Mutations in a minibinder against ribosome hibernation promoting factor

The target was ribosome hibernation promoting factor from Spirochaetia, possibly a single domain of it.

Target sequence: METSYHFQNIDSSDALKEYADKVVDKLSSHFSNLQNATVHFKVEKINQIAEITINGDSGQFVAEEKAETMYAALDLVEKKLEKQIKKHKEKNLGKNQRG

Starting minibinder, 90 residues: MRIRRRLGGYSMLLTRVRGPIVLSISRGDRVYLSAIIARPEEARPKSPEALAVERAGLRVVLDSANSVRLYREDPAFRRLVDEALRAAAQ

The site included the target's N9 to S13 loop, the helix beginning at D14, strand residues V43 and Q48, and a patch around E68, T69 and Y71. All structures and outcomes came from computation, not experiment. Each mutant was made from the working design, the best so far, and its mutations were carried forward only where stated.

1. R18Q and D29L changed two binder loops, where R18 lay near the like charge of target K79 and D29 grazed target N9 and V43. With both in place, the binder was predicted to underperform the working design. Q18 had no steady partner and L29 remained peripheral, so the contacts did not explain the decline.

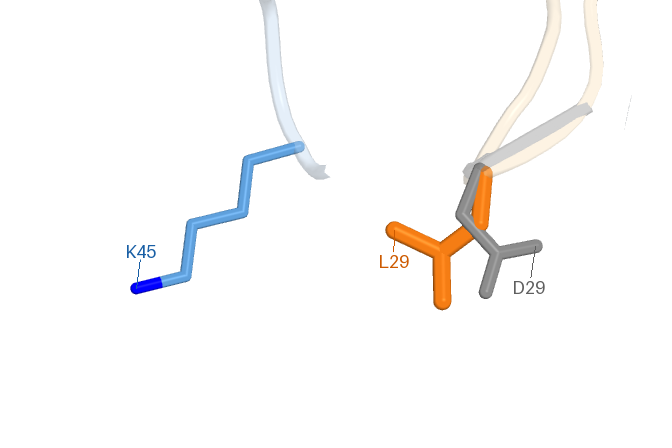
D29L near target K45, with the old side chain gray, the new one orange and target residues blue. The close-ups each come from a single predicted structure, whose polar contacts are dashed; some don't hold up in repeat predictions, and the text doesn't count them.

2. L13H replaced a strand leucine resting against target E68, and S67Y a helix serine that brushed target D11. Relative to the working design, predicted binding was far worse. No reliable bound arrangement emerged, leaving lost packing and added bulk as untested explanations.

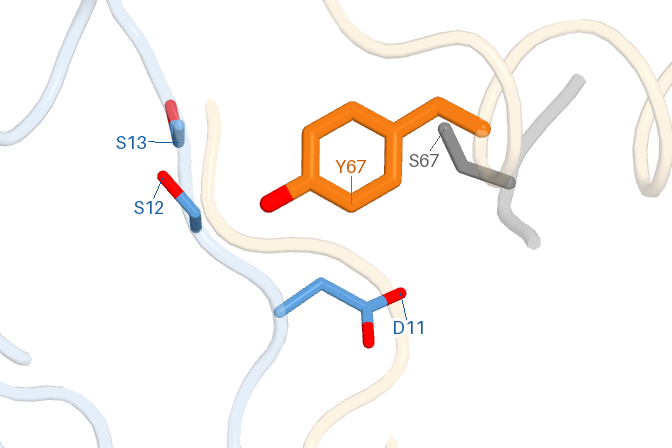
S67Y beside target D11, S12 and S13.

3. A35R altered a strand residue at the edge of target Y71, and D63N a loop aspartate hydrogen-bonded to target S13 and the backbone of D14 and A15. The computed outcome was a much looser binder than the working design. The complex could not be modelled confidently, and neither mutation could be singled out.

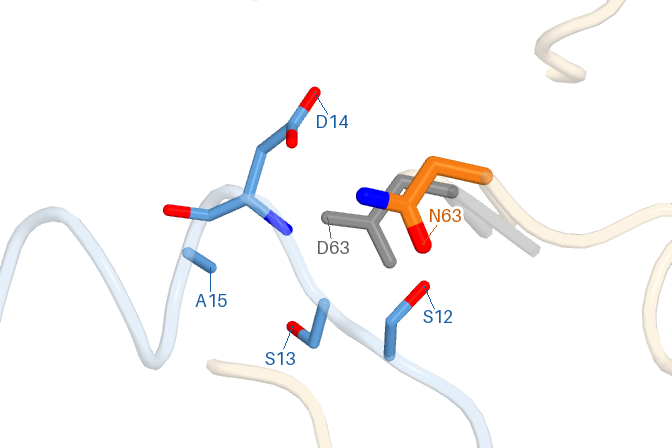
D63N beside target S12 to A15.

4. D63N changed the same contact with target S13 to A15, now alongside N66D, at a helix asparagine hydrogen-bonded to target D11. With this pair, the binder was predicted to fall far short of the working design. Its placement was uncertain, but an aspartate facing target D11 could have turned a hydrogen bond into repulsion.

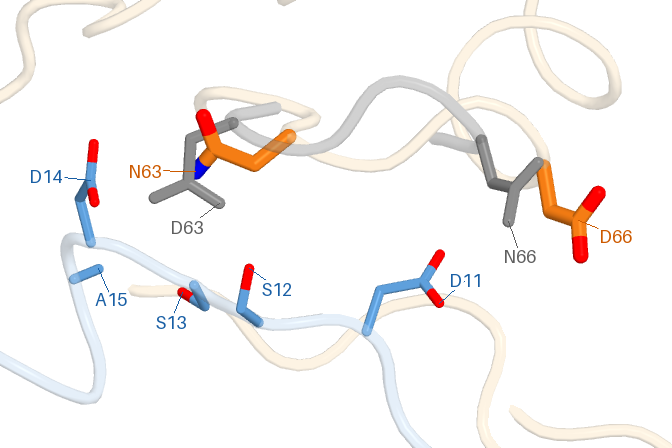
D63N and N66D along target D11 to A15.

5. R18T removed the loop charge near target K79, while S34Y enlarged a strand serine that had a backbone hydrogen bond to target Y71. Compared with the working design, the mutant was expected to bind far worse. No dependable complex resulted; tyrosine may have been too large for the serine's space.

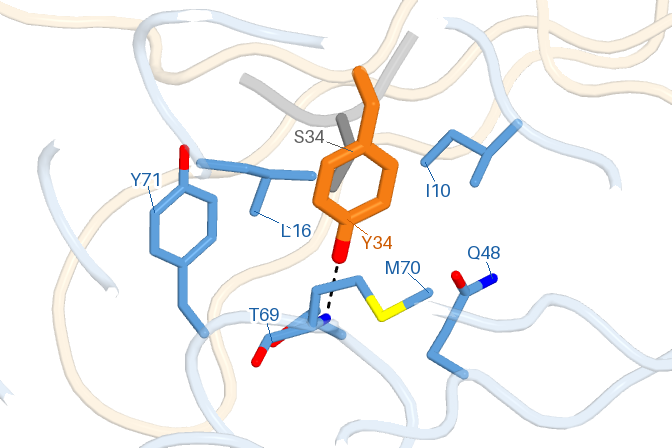
S34Y among target I10, L16, Q48 and Y71.

6. S24D changed a strand serine hydrogen-bonded to target Q48, and D63T the aspartate contacting target S13 to A15. The prediction was a tighter binder, which became the working design. D24 retained the Q48 bond, while T63 lay against target D14 and bonded to its backbone. Binder P20 now met target Y19, and binder V31 and S34 gained backbone hydrogen bonds to target D11 and S13, respectively. The binder may have settled more closely overall, though neither mutation was tested alone.

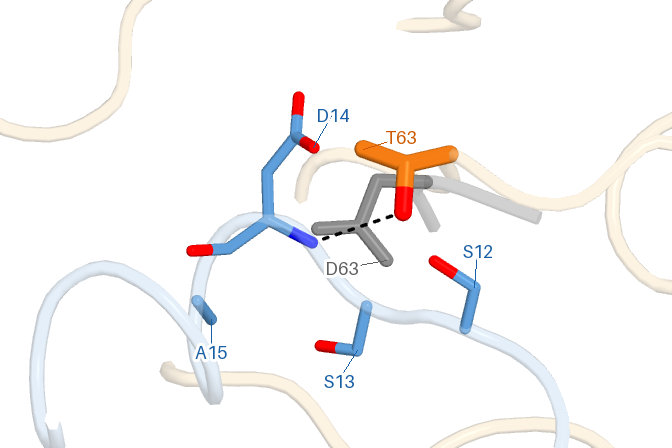
D63T beside target S12 to A15.

7. D24E lengthened the side chain bonded to target Q48, and Y32Q replaced a strand tyrosine that skimmed target D11. With these in place, the binder was predicted to trail the working design by a wide margin. Without a trustworthy model of the complex, the cause remained open.

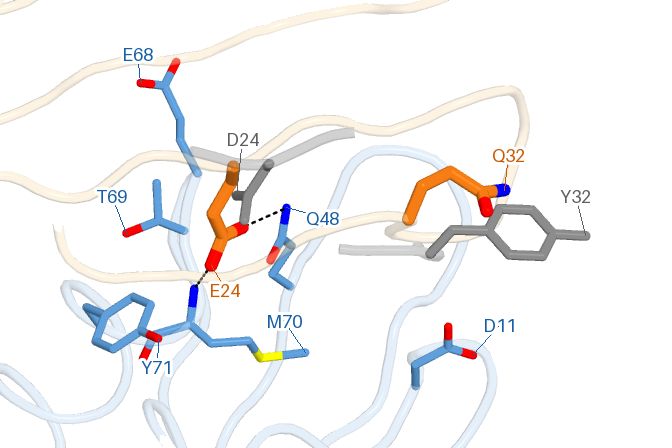
D24E and Y32Q with target D11, Q48 and E68 to Y71.

8. K46S replaced a loop lysine salt-bridged to target E18, and T63E the threonine against target D14. Relative to the working design, modelled binding was much weaker. Both new residues hydrogen-bonded to D14, but E63 also brought a negative charge close to it. Binder S34 and N66 lost their bonds to target S13 and D11, and binder I36 left target A15. Repulsion may have displaced this stretch.

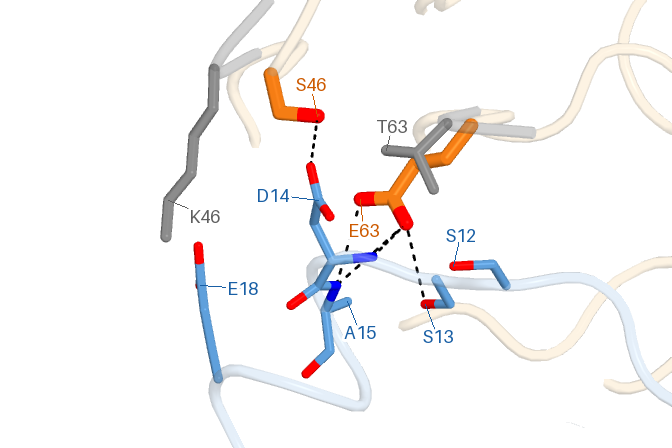
T63E and K46S near target S13, D14, A15 and E18.

9. T63K and N66Y replaced the binder's hydrogen-bonding partners for target D14 and D11. The mutant was computed to be far looser than the working design. It had no convincing bound position, perhaps because larger side chains did not fit along the target loop, even though lysine complemented its acidic surroundings.

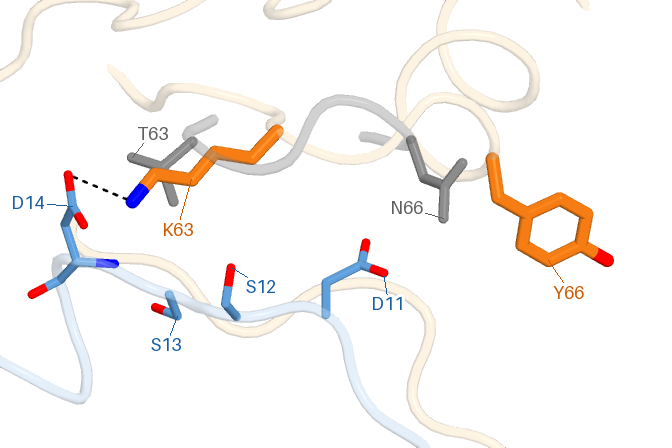
T63K and N66Y along target D11 to D14.

10. R4L and R30T removed strand arginines salt-bridged to target E68 and D11, respectively; R30 also leaned on target N9. With both changes, the binder was expected to underperform the working design. L4 made no lasting contact and T30 only grazed N9. Binder P20 left target Y19, while binder V17 and R18 reached target A72 and D75. Those gains apparently did not offset the lost charge pairs.

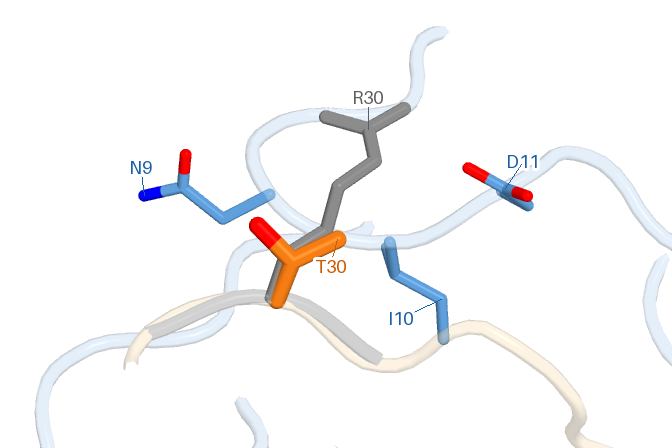
R30T beside target N9, I10 and D11.

11. P20Y replaced a strand proline lying against target Y19, and D29G the loop aspartate on the fringe of target N9 and V43. Relative to the working design, predicted binding improved, and both mutations were carried forward. Y20 still packed against Y19 and added a hydrogen bond to target K22. Binder V17 met target Y71, and binder R18 formed a salt bridge with target D75. Tyrosine plausibly suited this helix by offering both a ring and a hydroxyl, though G29, still peripheral, might have helped its loop turn.

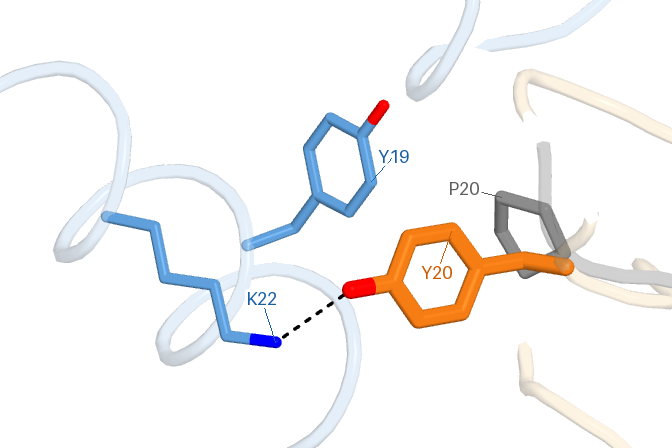
P20Y beside target Y19 and K22.

12. V31Q changed a strand valine that packed against target I10 and V43 and paired with the backbone of N9 and D11; S64N changed a loop serine bonded to target D11. The predicted result was much looser binding than in the working design. Q31 kept the backbone pairing but left V43 and bonded to target Q48, which lost its bond to binder D24. N64 bonded to the backbone of target S12 instead, and binder S34 lost contacts with target L16 and Y71. A polar side chain may have disrupted a hydrophobic patch.

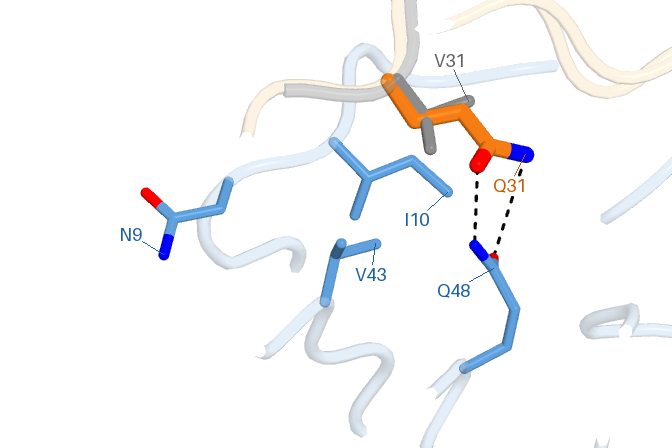
V31Q among target N9, I10, V43 and Q48.

13. V17W enlarged a strand valine touching target Y71, and T63R the threonine at target D14. With these substitutions, the binder was predicted to lag far behind the working design. It could not be placed reliably, possibly because of crowding at either position.

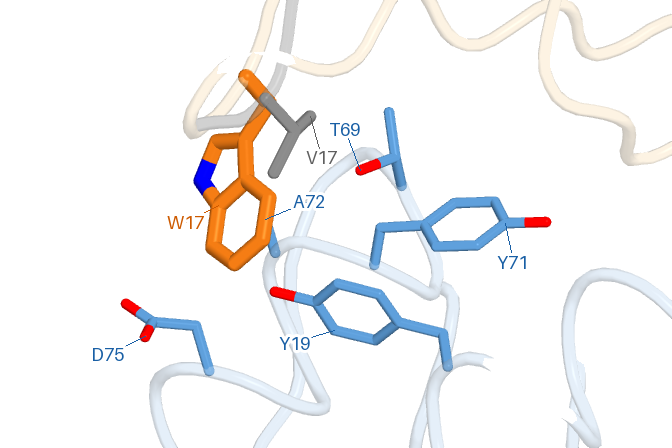
V17W near target Y19, Y71, A72 and D75.

14. Y20V removed the ring contacting target Y19 and K22, and I36M changed a strand residue resting on target A15 and Y71. Against the working design, computed binding was far worse. V20 had no stable contact, whereas M36 kept its partners and reached Y19. This suggested that losing the tyrosine was costly, although methionine could have contributed.

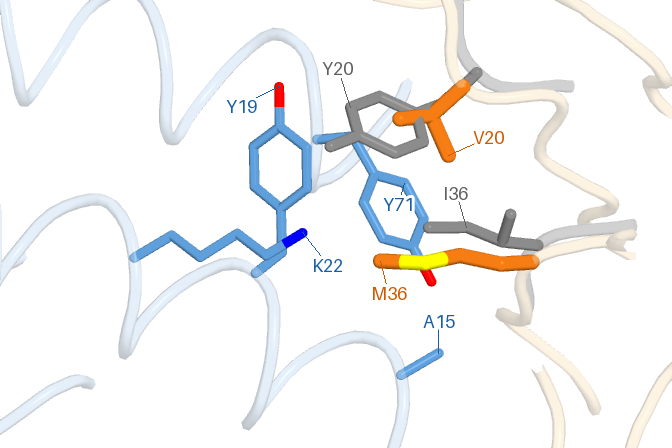
I36M and Y20V with target A15, Y19, K22 and Y71.

15. R18N replaced an arginine now salt-bridged to target D75 and E78 but near the positive K26. S34A trimmed a serine touching target L16 and bonded to S13 and Y71. The mutant was predicted to be on par with the working design and was not adopted. N18 hydrogen-bonded to target Y19, and A34 kept only the backbone bonds. Relief of repulsion and the new bond may have balanced the losses.

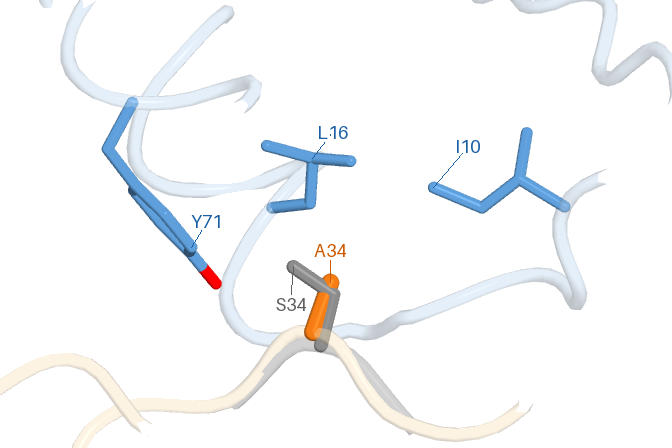
S34A among target I10, L16 and Y71.

16. V22F enlarged a strand valine seated on target T69 and Y71, and G29D restored aspartate at the margin of target N9 and V43. With both present, the binder was expected to perform far below the working design. F22 exchanged T69 for target Y19, binder V17 lost Y71, and D29 remained marginal. The ring may have disturbed packing around Y71, or the loop may have preferred glycine.

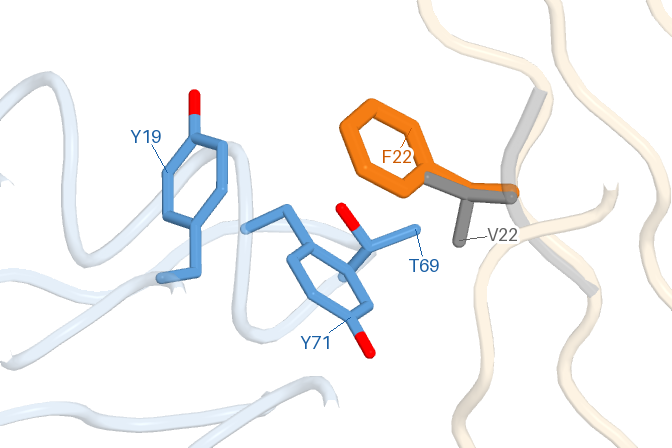
V22F among target Y19, T69 and Y71.

17. R2D reversed a strand charge paired with target E68, and K46T replaced the lysine paired with target E18. Relative to the working design, predicted binding was about the same, so neither was kept. D2 found no steady partner, while T46 packed against and hydrogen-bonded to target D14. Both salt bridges seemed dispensable here, perhaps with compensation from the new contact.

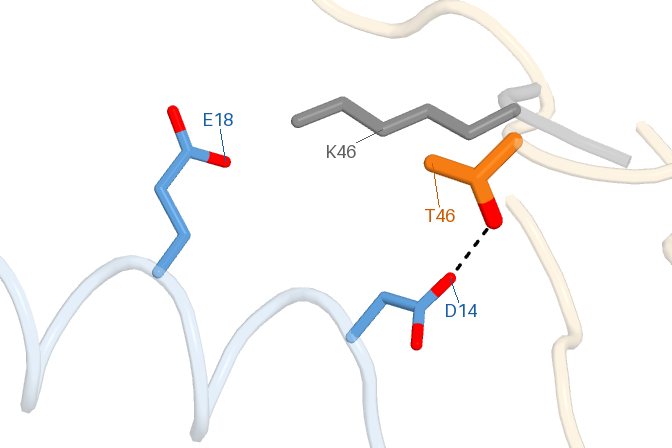
K46T near target D14 and E18.

18. R2K changed the arginine paired with target E68, and T63N the threonine bonded to the backbone of target D14. Computed binding was level with the working design, which stayed unchanged. K2 preserved the salt bridge, and N63 touched target S13 and bonded to D14. Asparagine thus appeared tolerable, suggesting that mutants 3 and 4 suffered from their other mutations or their earlier background.

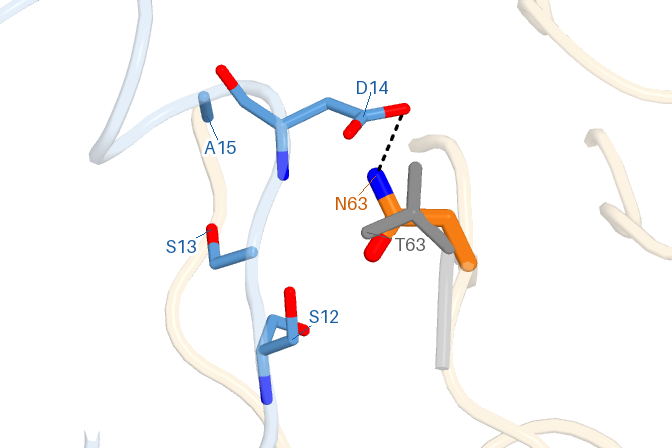
T63N beside target S12 to A15.

The best design was mutant 11, carrying P20Y, S24D, D29G and D63T. It had a confidently modelled interface and was predicted to bind far better than the start.

Final sequence: MRIRRRLGGYSMLLTRVRGYIVLDISRGGRVYLSAIIARPEEARPKSPEALAVERAGLRVVLTSANSVRLYREDPAFRRLVDEALRAAAQ

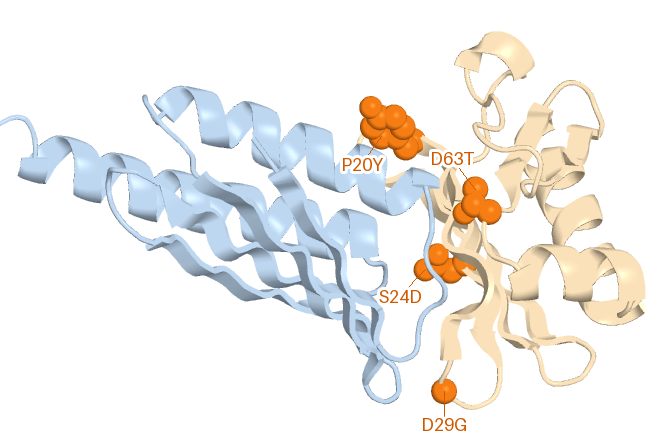
The final complex, with the target pale blue, the binder pale orange and side chains that differ from the start as orange spheres.

The predictions favored a binder strand paired with the backbone of target N9 and D11, with a compact hydrophobic residue at binder position 31 against target I10 and V43. They also favored modest aliphatic side chains at binder 17, 22 and 36 around target Y71, serine or alanine at binder 34, and tyrosine at binder 20 facing target Y19 and K22. Short polar residues suited the polar contacts: binder D24 at target Q48, binder S64 and N66 at target D11, and threonine or asparagine at binder 63 beside target D14. Glycine was the preferred residue at binder 29, despite little contact.

The binder's R4 and R30, paired with target acids, appeared worth keeping, while its charges at 2, 18 and 46 were replaceable. The predictions disfavored long charged side chains at binder 63, an acid at 66, glutamine at 31, and aromatic bulk at 17, 22, 34 or 66. Because mutations always came in pairs, each single-position preference remained an inference.